The starting design was an antibody Fv set against a largely helical surface of LYR motif-containing protein 2 from Pyroglyphidae. This account describes structures and binding as computed, and none of it was measured in an assay.

Target: MSRRRLQDNTLSLFHFIRRQRTLSLYRQFFRLIQKIDNKQQRMEIRNWIREEFYNMKHITDKELIDMNLTRGNNALKELENFLRQSHAFKD

Starting design: VH: QVQLKESGPGLVAPSQSLSITCTVSGLSATHRIINWVRQPPGKGLEWLGMIILENMTAYNSTLKSRLSISKDNSKSQIFLKMNSLQTIDDARYYCVRLRLLTNYFDYWGQGTLVTVSA VL: QAVVTQESALTTSPGETVTLTCRSSTGAVTEEHYANWVQEKPDHLFTGLIGATSSRLPGVPARFSGSLIGDKAALTITGAQTEDEAIYFCALEQNFKSVFGGGTKLTVL

The predicted pose of the binder on its target:
Amino acid sequence: MSRRRLQDNTLSLFHFIRRQRTLSLYRQFFRLIQKIDNKQQRMEIRNWIREEFYNMKHITDKELIDMNLTRGNNALKELENFLRQSHAFKD
Amino acid sequence: QVQLKESGPGLVAPSQSLSITCTVSGLSATHRIINWVRQPPGKGLEWLGMIILENMTAYNSTLKSRLSISKDNSKSQIFLKMNSLQTIDDARYYCVRLRLLTNYFDYWGQGTLVTVSA
Amino acid sequence: QAVVTQESALTTSPGETVTLTCRSSTGAVTEEHYANWVQEKPDHLFTGLIGATSSRLPGVPARFSGSLIGDKAALTITGAQTEDEAIYFCALEQNFKSVFGGGTKLTVL
Repeated sequence: MSRRRLQDNTLSLFHFIRRQRTLSLYRQFFRLIQKIDNKQQRMEIRNWIREEFYNMKHITDKELIDMNLTRGNNALKELENFLRQSHAFKD
Repeated sequence: QVQLKESGPGLVAPSQSLSITCTVSGLSATHRIINWVRQPPGKGLEWLGMIILENMTAYNSTLKSRLSISKDNSKSQIFLKMNSLQTIDDARYYCVRLRLLTNYFDYWGQGTLVTVSA
Repeated sequence: QAVVTQESALTTSPGETVTLTCRSSTGAVTEEHYANWVQEKPDHLFTGLIGATSSRLPGVPARFSGSLIGDKAALTITGAQTEDEAIYFCALEQNFKSVFGGGTKLTVL
């Protein structure tokens, strides 16, 4: 009983931390999108990002969640660089 | 369930323009990152370009002057236009989706064969 | 322009481990090249395997793994099977611009 209770608390903490990291990443994408000057482009990319993260919220495998969060941070940097080179941002 | 389908002219006369349409089905009205790739007969793959949004495109540097990629969200279509075709442009042309978060090519069209001949 | 180089052909046997490599003319391959691996089977059947160096697509068998080894991206097949006989392309990316290698023909005897 005490070992199972400790494991349950550890899994709960793991999911809480990963949920916070996912929300943080999502907010970073949102902040990037808000820099885009064109309103229609902002809406299109925002909908796209929501769809990408919607698929992630149903994933419960710990290792898969970690893999997707790491790659998400890389994708954020790559998207920002591309948008900057495409002159998409507000002045 | 997601499907990409290329539709093109088959035969093109030398020095003319190529137009290929990629139709996306099995998704909502929103598009993803779409890449264009070609494979000449008996050869490897050549990346042509990509589109995220209207006017947010990237092109293969050696082909950039001949390429234009655009899209129509209302029709769920992405378009490839290539000018001044020659026999070296004989290839099977593919549209391919790239996922943002995992950065892989997850859905490939079946490709459309384009032959440049008189 | 970067040239991406792969082995032209490799031969392996069922149950063996084989590693395909992907090299860039511009220097070492890093995580920021987002190495992709794609399988081609007859007739022109393309299937994505790996993205961002090591991210396996859903449904891709666990025997396929991606990594960086030295200055190269690598695709490792641990316990190759006869159905793995195919052509394998790698692609390296920078700012959403991709360059494909020439492909490796893998024969499984």

Heavy- and light-chain residues carry the prefixes H: and L: and are numbered sequentially along each chain; unprefixed residues belong to the target. H:Arg32, H:Ile33, H:Ile52 and H:Leu100 surrounded Trp48, while H:Leu101 lay against Glu52, Phe53 and Met56. H:Lys71, H:Arg32 and H:Arg99 formed salt bridges with Glu44, Glu51 and Glu52, respectively. The light chain covered the helix running from Arg71 to Phe82.

The first variant changed L:tyrosine 34 to phenylalanine in CDR-L1 and L:alanine 52 to serine in CDR-L2. Predicted affinity increased. The ring kept Asn74 and Glu78 and also reached Ala75, a nonpolar neighbor that may have suited the loss of the hydroxyl. Serine touched Arg71 as alanine had. This variant became the current lead.

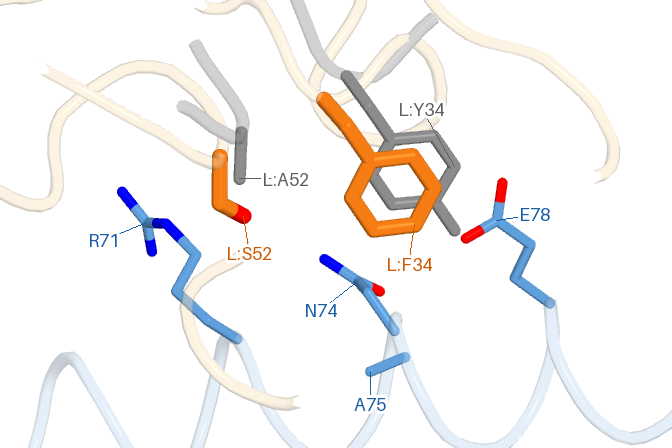
L:tyrosine 34 to phenylalanine and L:alanine 52 to serine near Arg71, Asn74, Ala75 and Glu78, with old side chains gray, new ones orange and target residues blue. The close-ups each come from a single predicted structure, whose polar contacts are dashed; only those that persist from model to model count as bonds in the text.

Next came H:leucine 101 to threonine in CDR-H3, L:phenylalanine 34 to asparagine and L:asparagine 95 to tyrosine. Predicted affinity was far lower. Threonine hydrogen-bonded to Glu52 but lost Phe29 and Phe53, and L:Asn34 replaced the ring's packing with a bond to Glu78. L:Tyr95 gave up bonds to Glu78 and Gln85. The new polar contacts apparently could not repay these losses.

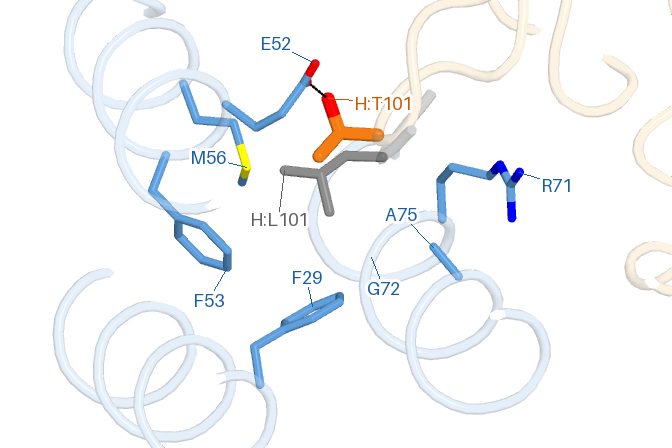
H:leucine 101 to threonine beside Phe29, Glu52, Phe53 and Met56.

Changing H:histidine 31 to tyrosine and H:arginine 32 to glutamine in CDR-H1, with H:isoleucine 52 to valine in CDR-H2, improved predicted binding. Histidine had only grazed Glu51, whereas tyrosine spread over Asn47, Trp48 and Glu51 and hydrogen-bonded to Asn47. That broader fit plausibly outweighed glutamine's departure from Trp48 and valine's from Phe82. All three mutations were carried forward.

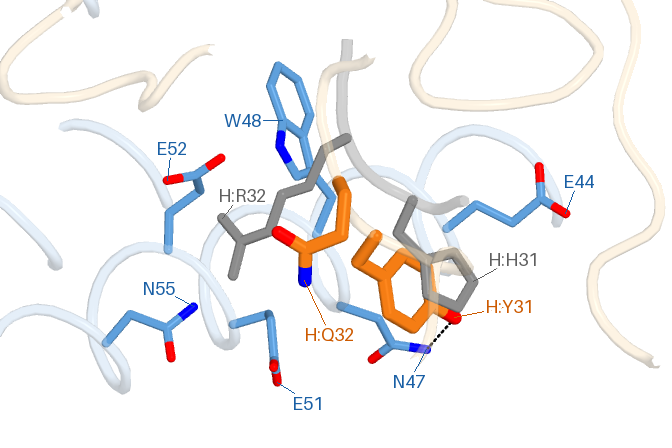
H:histidine 31 to tyrosine and H:arginine 32 to glutamine near Asn47, Trp48 and Glu51.

With L:serine 52 to alanine and L:lysine 97 to arginine, predicted binding was essentially unchanged. Alanine stayed against Arg71 and added a backbone hydrogen bond, suggesting that the serine hydroxyl was dispensable. The new arginine only brushed Phe82. Neither mutation was kept.

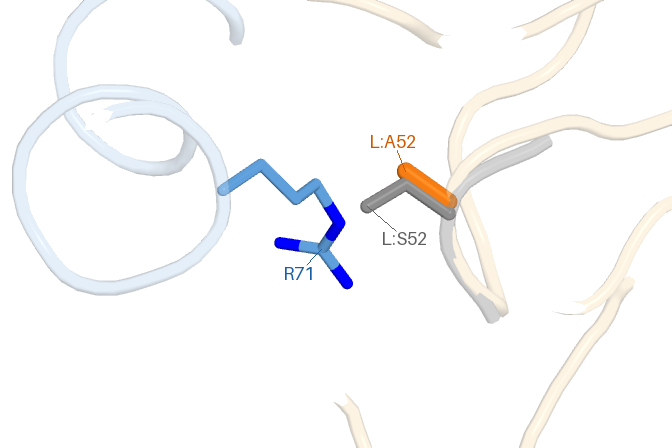
L:serine 52 to alanine beside Arg71.

Combining H:threonine 57 to lysine, H:arginine 99 to isoleucine and L:serine 52 to alanine left predicted affinity about the same. Isoleucine forfeited the salt bridge to Glu52, L:Ala52 slipped off Arg71, and H:57 remained at the fringe of Phe82. Gains elsewhere, including H:Tyr31 reaching Glu44, may have compensated. The current lead stood.

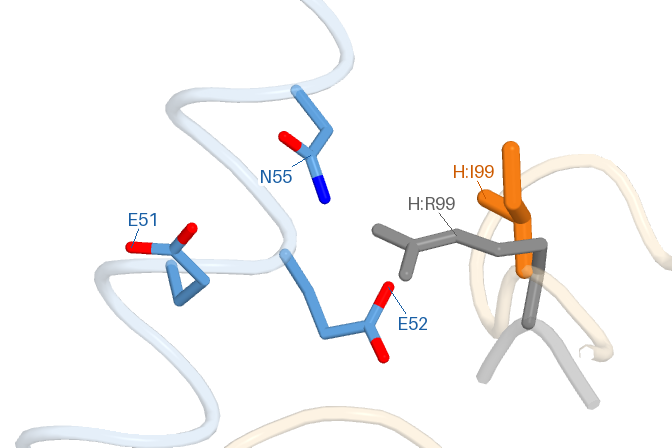
H:arginine 99 to isoleucine near Glu51, Glu52 and Asn55.

H:threonine 57 to lysine and H:arginine 99 to isoleucine were then joined by L:serine 55 to aspartate. Predicted affinity was higher. In CDR-L2, aspartate exchanged serine's contact with Arg71 for a hydrogen bond to the target's loop residue Asn68. H:Ile99 settled against Asn55, and H:Gln32 bonded to Glu51 and Asn55. Comparison with the preceding variant pointed to the aspartate, although L:52 also differed. This became the current lead.

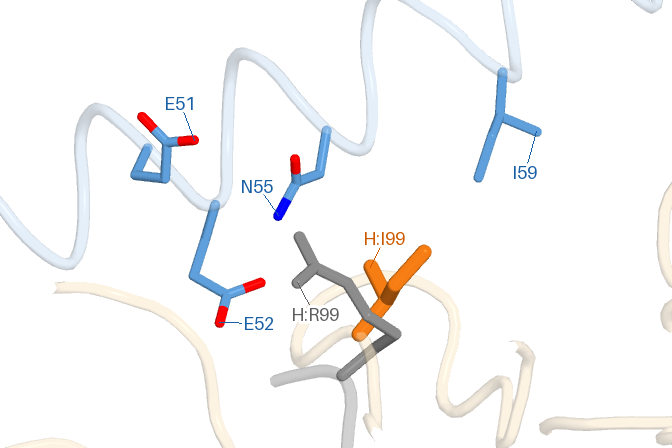
H:arginine 99 to isoleucine near Glu51, Glu52, Asn55 and Ile59.

Predicted affinity decreased with H:asparagine 55 to serine, L:glutamate 93 to serine and L:glutamine 94 to histidine. The shorter H:Ser55 largely withdrew from Gln41, while L:94 stayed peripheral. Removing the CDR-L3 glutamate relieved a close approach to the like-charged Glu78 but broke a salt bridge to Arg71, possibly the greater cost.

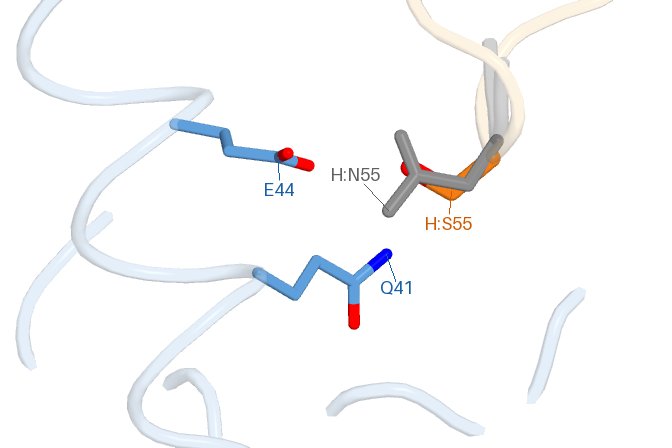
H:asparagine 55 to serine near Gln41 and Glu44.

A variant carrying H:tyrosine 31 to serine, H:leucine 98 to asparagine and L:aspartate 55 to serine was expected to reduce affinity sharply. H:Ser31 still met Trp48 and Glu51 but no longer spanned to Glu44 and Asn47. The bond to Asn68 vanished, as did those of H:Gln32. H:Leu98 had made little contact, so any effect there was probably indirect.

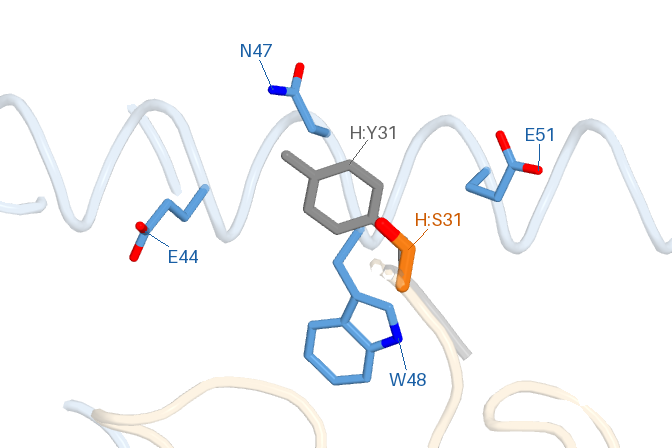
H:tyrosine 31 to serine beside Glu44, Asn47, Trp48 and Glu51.

After H:valine 52 to methionine, L:phenylalanine 34 to serine and L:arginine 56 to leucine, predicted binding was reduced. Methionine met Trp48 just as valine had, and L:56 stayed clear of the target. L:Ser34 bonded to Arg71, which seemed a poor substitute for a ring lying across Thr70, Arg71 and Asn74.

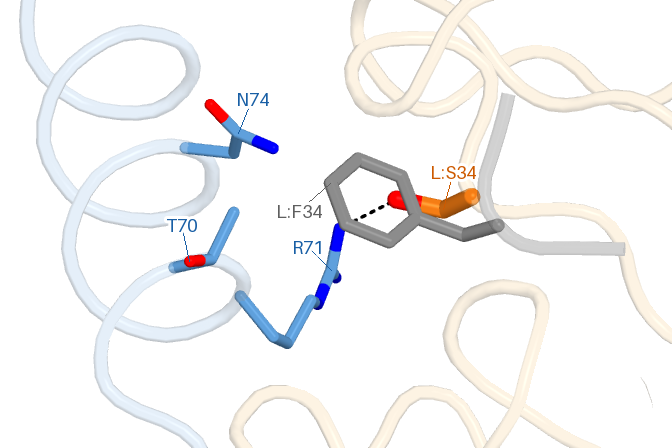
L:phenylalanine 34 to serine near Thr70, Arg71 and Asn74.

The next mutations were H:isoleucine 33 to glutamine, H:asparagine 55 to proline and H:methionine 56 to leucine. Predicted affinity decreased steeply. Glutamine left Trp48, proline scarcely reached Gln41, and branched leucine kept Trp48 and Phe82 but missed Leu79. Together they thinned the packing around the tryptophan and its neighbors, a likely source of the loss.

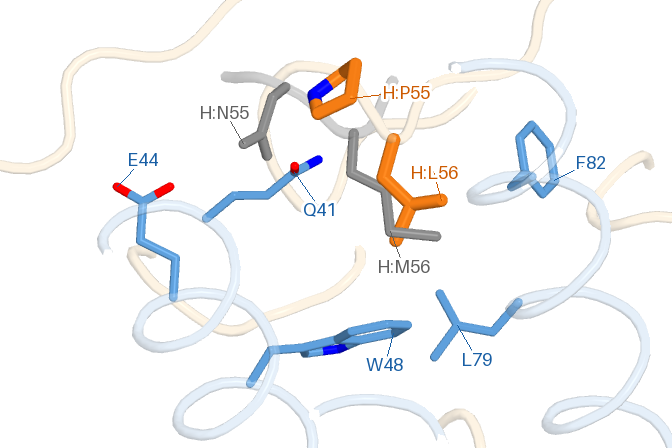
H:methionine 56 to leucine and H:asparagine 55 to proline near Gln41, Trp48, Leu79 and Phe82.

Pairing H:leucine 101 with a change to glutamine and L:phenylalanine 96 with a change to leucine greatly reduced predicted binding. No reliable placement emerged, so the new contacts were unknown. The leucine had lain among Phe29, Glu52, Phe53 and Met56, and the ring against Glu78 and Leu79. As with threonine earlier, a polar side chain at H:101 probably suited that mostly hydrophobic patch poorly.

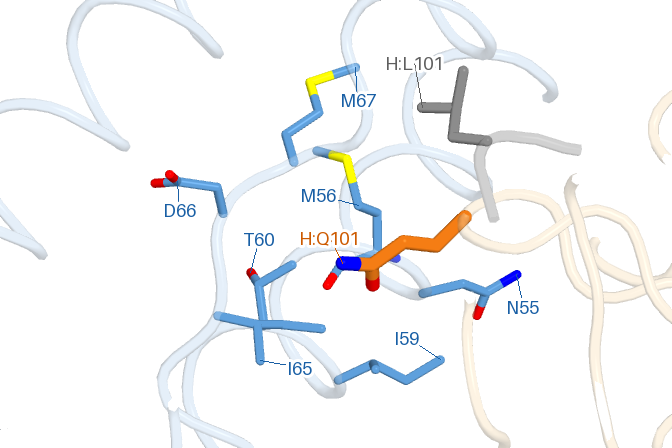
H:leucine 101 to glutamine, superimposed on the earlier design's pose, near Asn55, Met56 and Ile59.

For H:asparagine 103 to proline, L:arginine 56 to histidine and L:leucine 57 to methionine, predicted affinity was much lower. Proline lost asparagine's contact with Arg71 and may have strained CDR-H3. Neither light-chain position touched the target steadily before or after, although neighboring L:Asp55 lost Asn68.

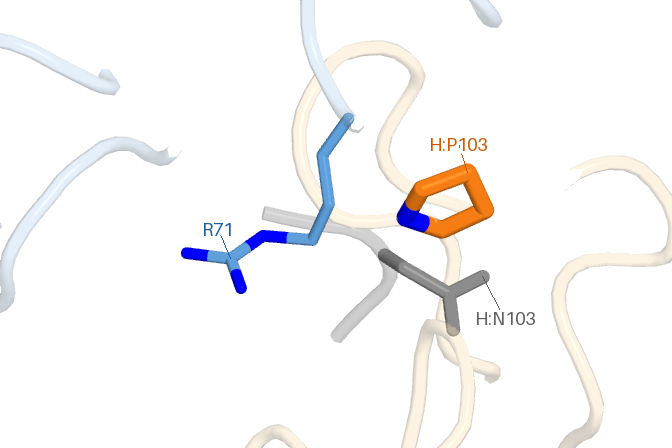
H:asparagine 103 to proline near Arg71.

Another variant combined H:tyrosine 31 to serine, H:valine 52 to tryptophan and L:glutamate 93 to histidine. Predicted binding was severely reduced, and the complex could not be modelled with confidence. The mutations removed the ring at Asn47 and the charge facing Arg71, and may have crowded Trp48, but their shares could not be separated.

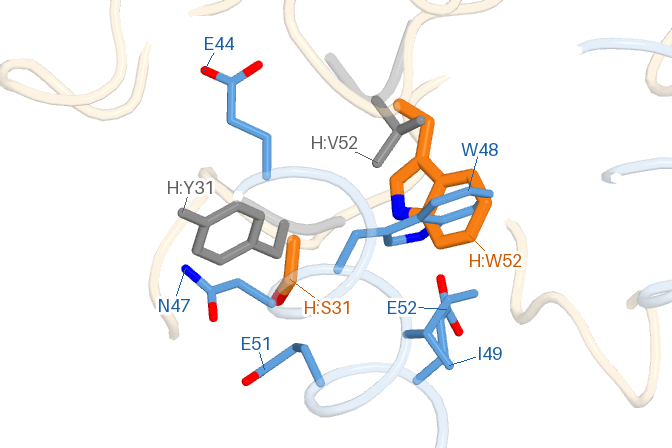
H:tyrosine 31 to serine and H:valine 52 to tryptophan, overlaid on the earlier design's pose, near Asn47, Trp48 and Glu51.

H:leucine 53 to isoleucine together with L:aspartate 55 to threonine lowered predicted affinity. Isoleucine preserved the contacts with Glu44 and Ile45. Threonine lost the hydrogen bond to Asn68, and H:Gln32 lost its bonds too, so the polar contacts offered the likelier explanation.

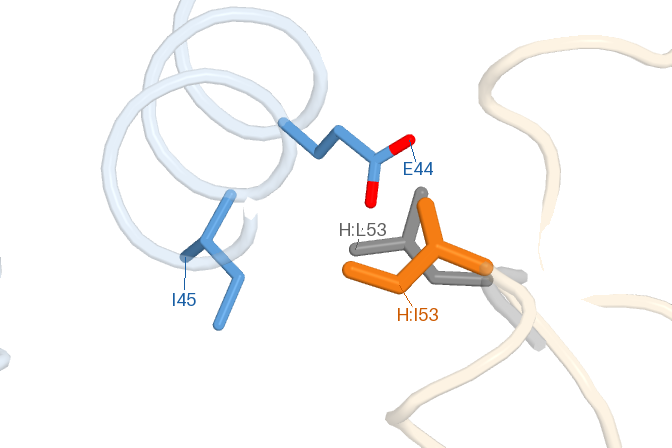
H:leucine 53 to isoleucine beside Glu44 and Ile45.

Changing H:tyrosine 31 to glutamate and H:leucine 53 to serine was expected to reduce affinity drastically. The variant had no dependable binding geometry. A carboxylate where tyrosine had sat between Glu44 and Glu51 would probably be repelled, and serine would offer Ile45 little of leucine's hydrophobic cover.

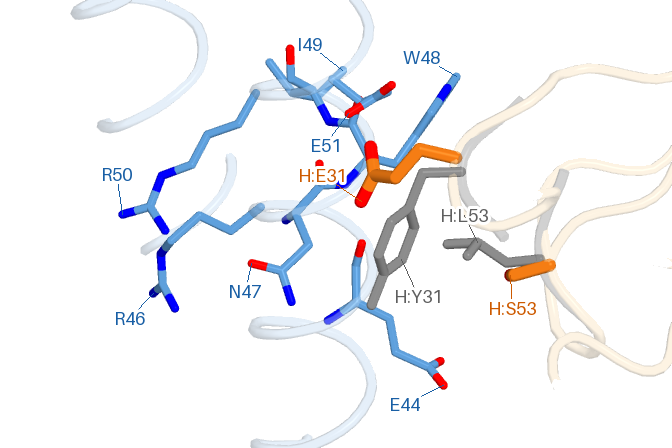
H:tyrosine 31 to glutamate and H:leucine 53 to serine, placed on the earlier design's pose, near Glu44, Asn47, Trp48 and Glu51.

With H:leucine 100 to valine and L:glutamate 93 to serine, predicted affinity decreased markedly. Leucine had reached from Trp48 and Glu52 across to Ala75. Valine kept Trp48 and a backbone bond to Glu52 but lost Ala75 and the backbone bond to Arg71. The salt bridge from L:93 also disappeared and the binder shifted, suggesting that these links had helped to position it.

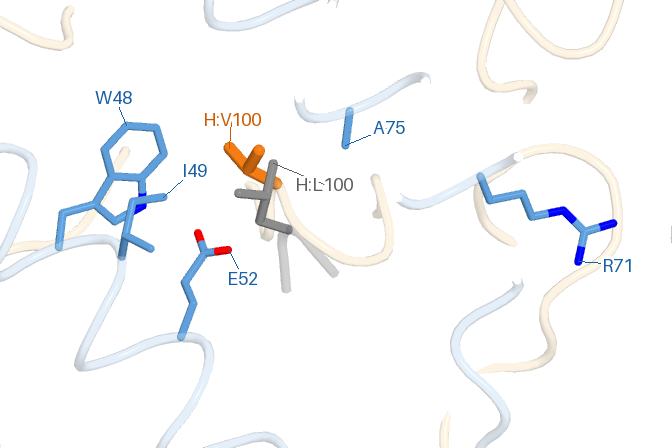
H:leucine 100 to valine among Trp48, Glu52, Arg71 and Ala75.

Predicted affinity was lower after H:threonine 102 to methionine, H:asparagine 103 to tyrosine and L:glutamate 93 to asparagine. Methionine gained packing against Met56, but tyrosine left Arg71 and L:Asn93 could not maintain the salt bridge. Loosening the hold on Arg71 apparently outweighed the gain.

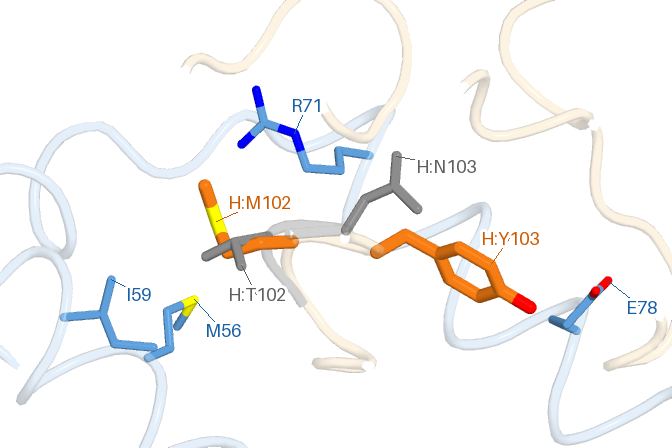
H:threonine 102 to methionine and H:asparagine 103 to tyrosine near Met56, Ile59, Arg71 and Glu78.

The best design overall was therefore the lead established by the sixth variant. It differed from the start by H:Tyr31, H:Gln32, H:Val52, H:Lys57, H:Ile99, L:Phe34, L:Ser52 and L:Asp55. Its interface was modelled confidently, and its predicted affinity was far higher.

Final design: VH: QVQLKESGPGLVAPSQSLSITCTVSGLSATYQIINWVRQPPGKGLEWLGMIVLENMKAYNSTLKSRLSISKDNSKSQIFLKMNSLQTIDDARYYCVRLILLTNYFDYWGQGTLVTVSA VL: QAVVTQESALTTSPGETVTLTCRSSTGAVTEEHFANWVQEKPDHLFTGLIGSTSDRLPGVPARFSGSLIGDKAALTITGAQTEDEAIYFCALEQNFKSVFGGGTKLTVL

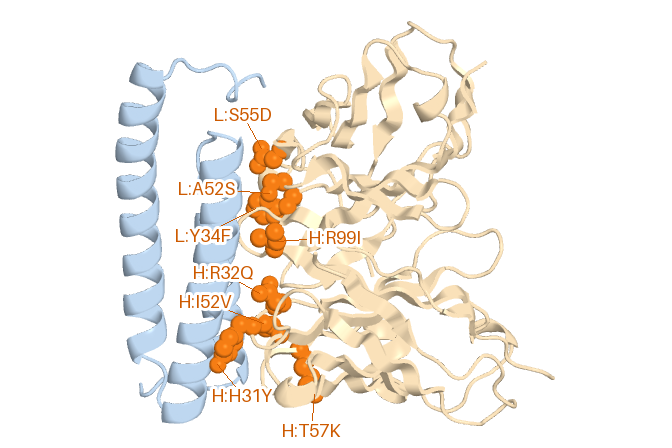
The whole final complex, with the target pale blue, the binder pale orange and side chains that differ from the start as orange spheres.

Because mutations always came in groups, the preferences at single positions remained inferences. The predictions favored a hydrophobic core: H:Ile33, H:Val52, H:Met56 and H:Leu100 around Trp48, H:Leu101 against Phe29 and Phe53, and an aliphatic H:53 over Ile45. Aromatic rings suited the flanks, with H:Tyr31 along Glu44 to Glu51, L:Phe34 beside Arg71 and Asn74, and L:Phe96 against Leu79. The favored polar contacts were L:Glu93 and H:Asn103 with Arg71, L:Asp55 with Asn68, and H:Gln32 with Glu51 and Asn55, while the salt bridge from H:99 to Glu52 appeared expendable. The predictions argued against shortening the core leucines or making them polar, trading rings for small hydrogen-bonding side chains, introducing proline at H:55 or H:103, and placing an acid between Glu44 and Glu51.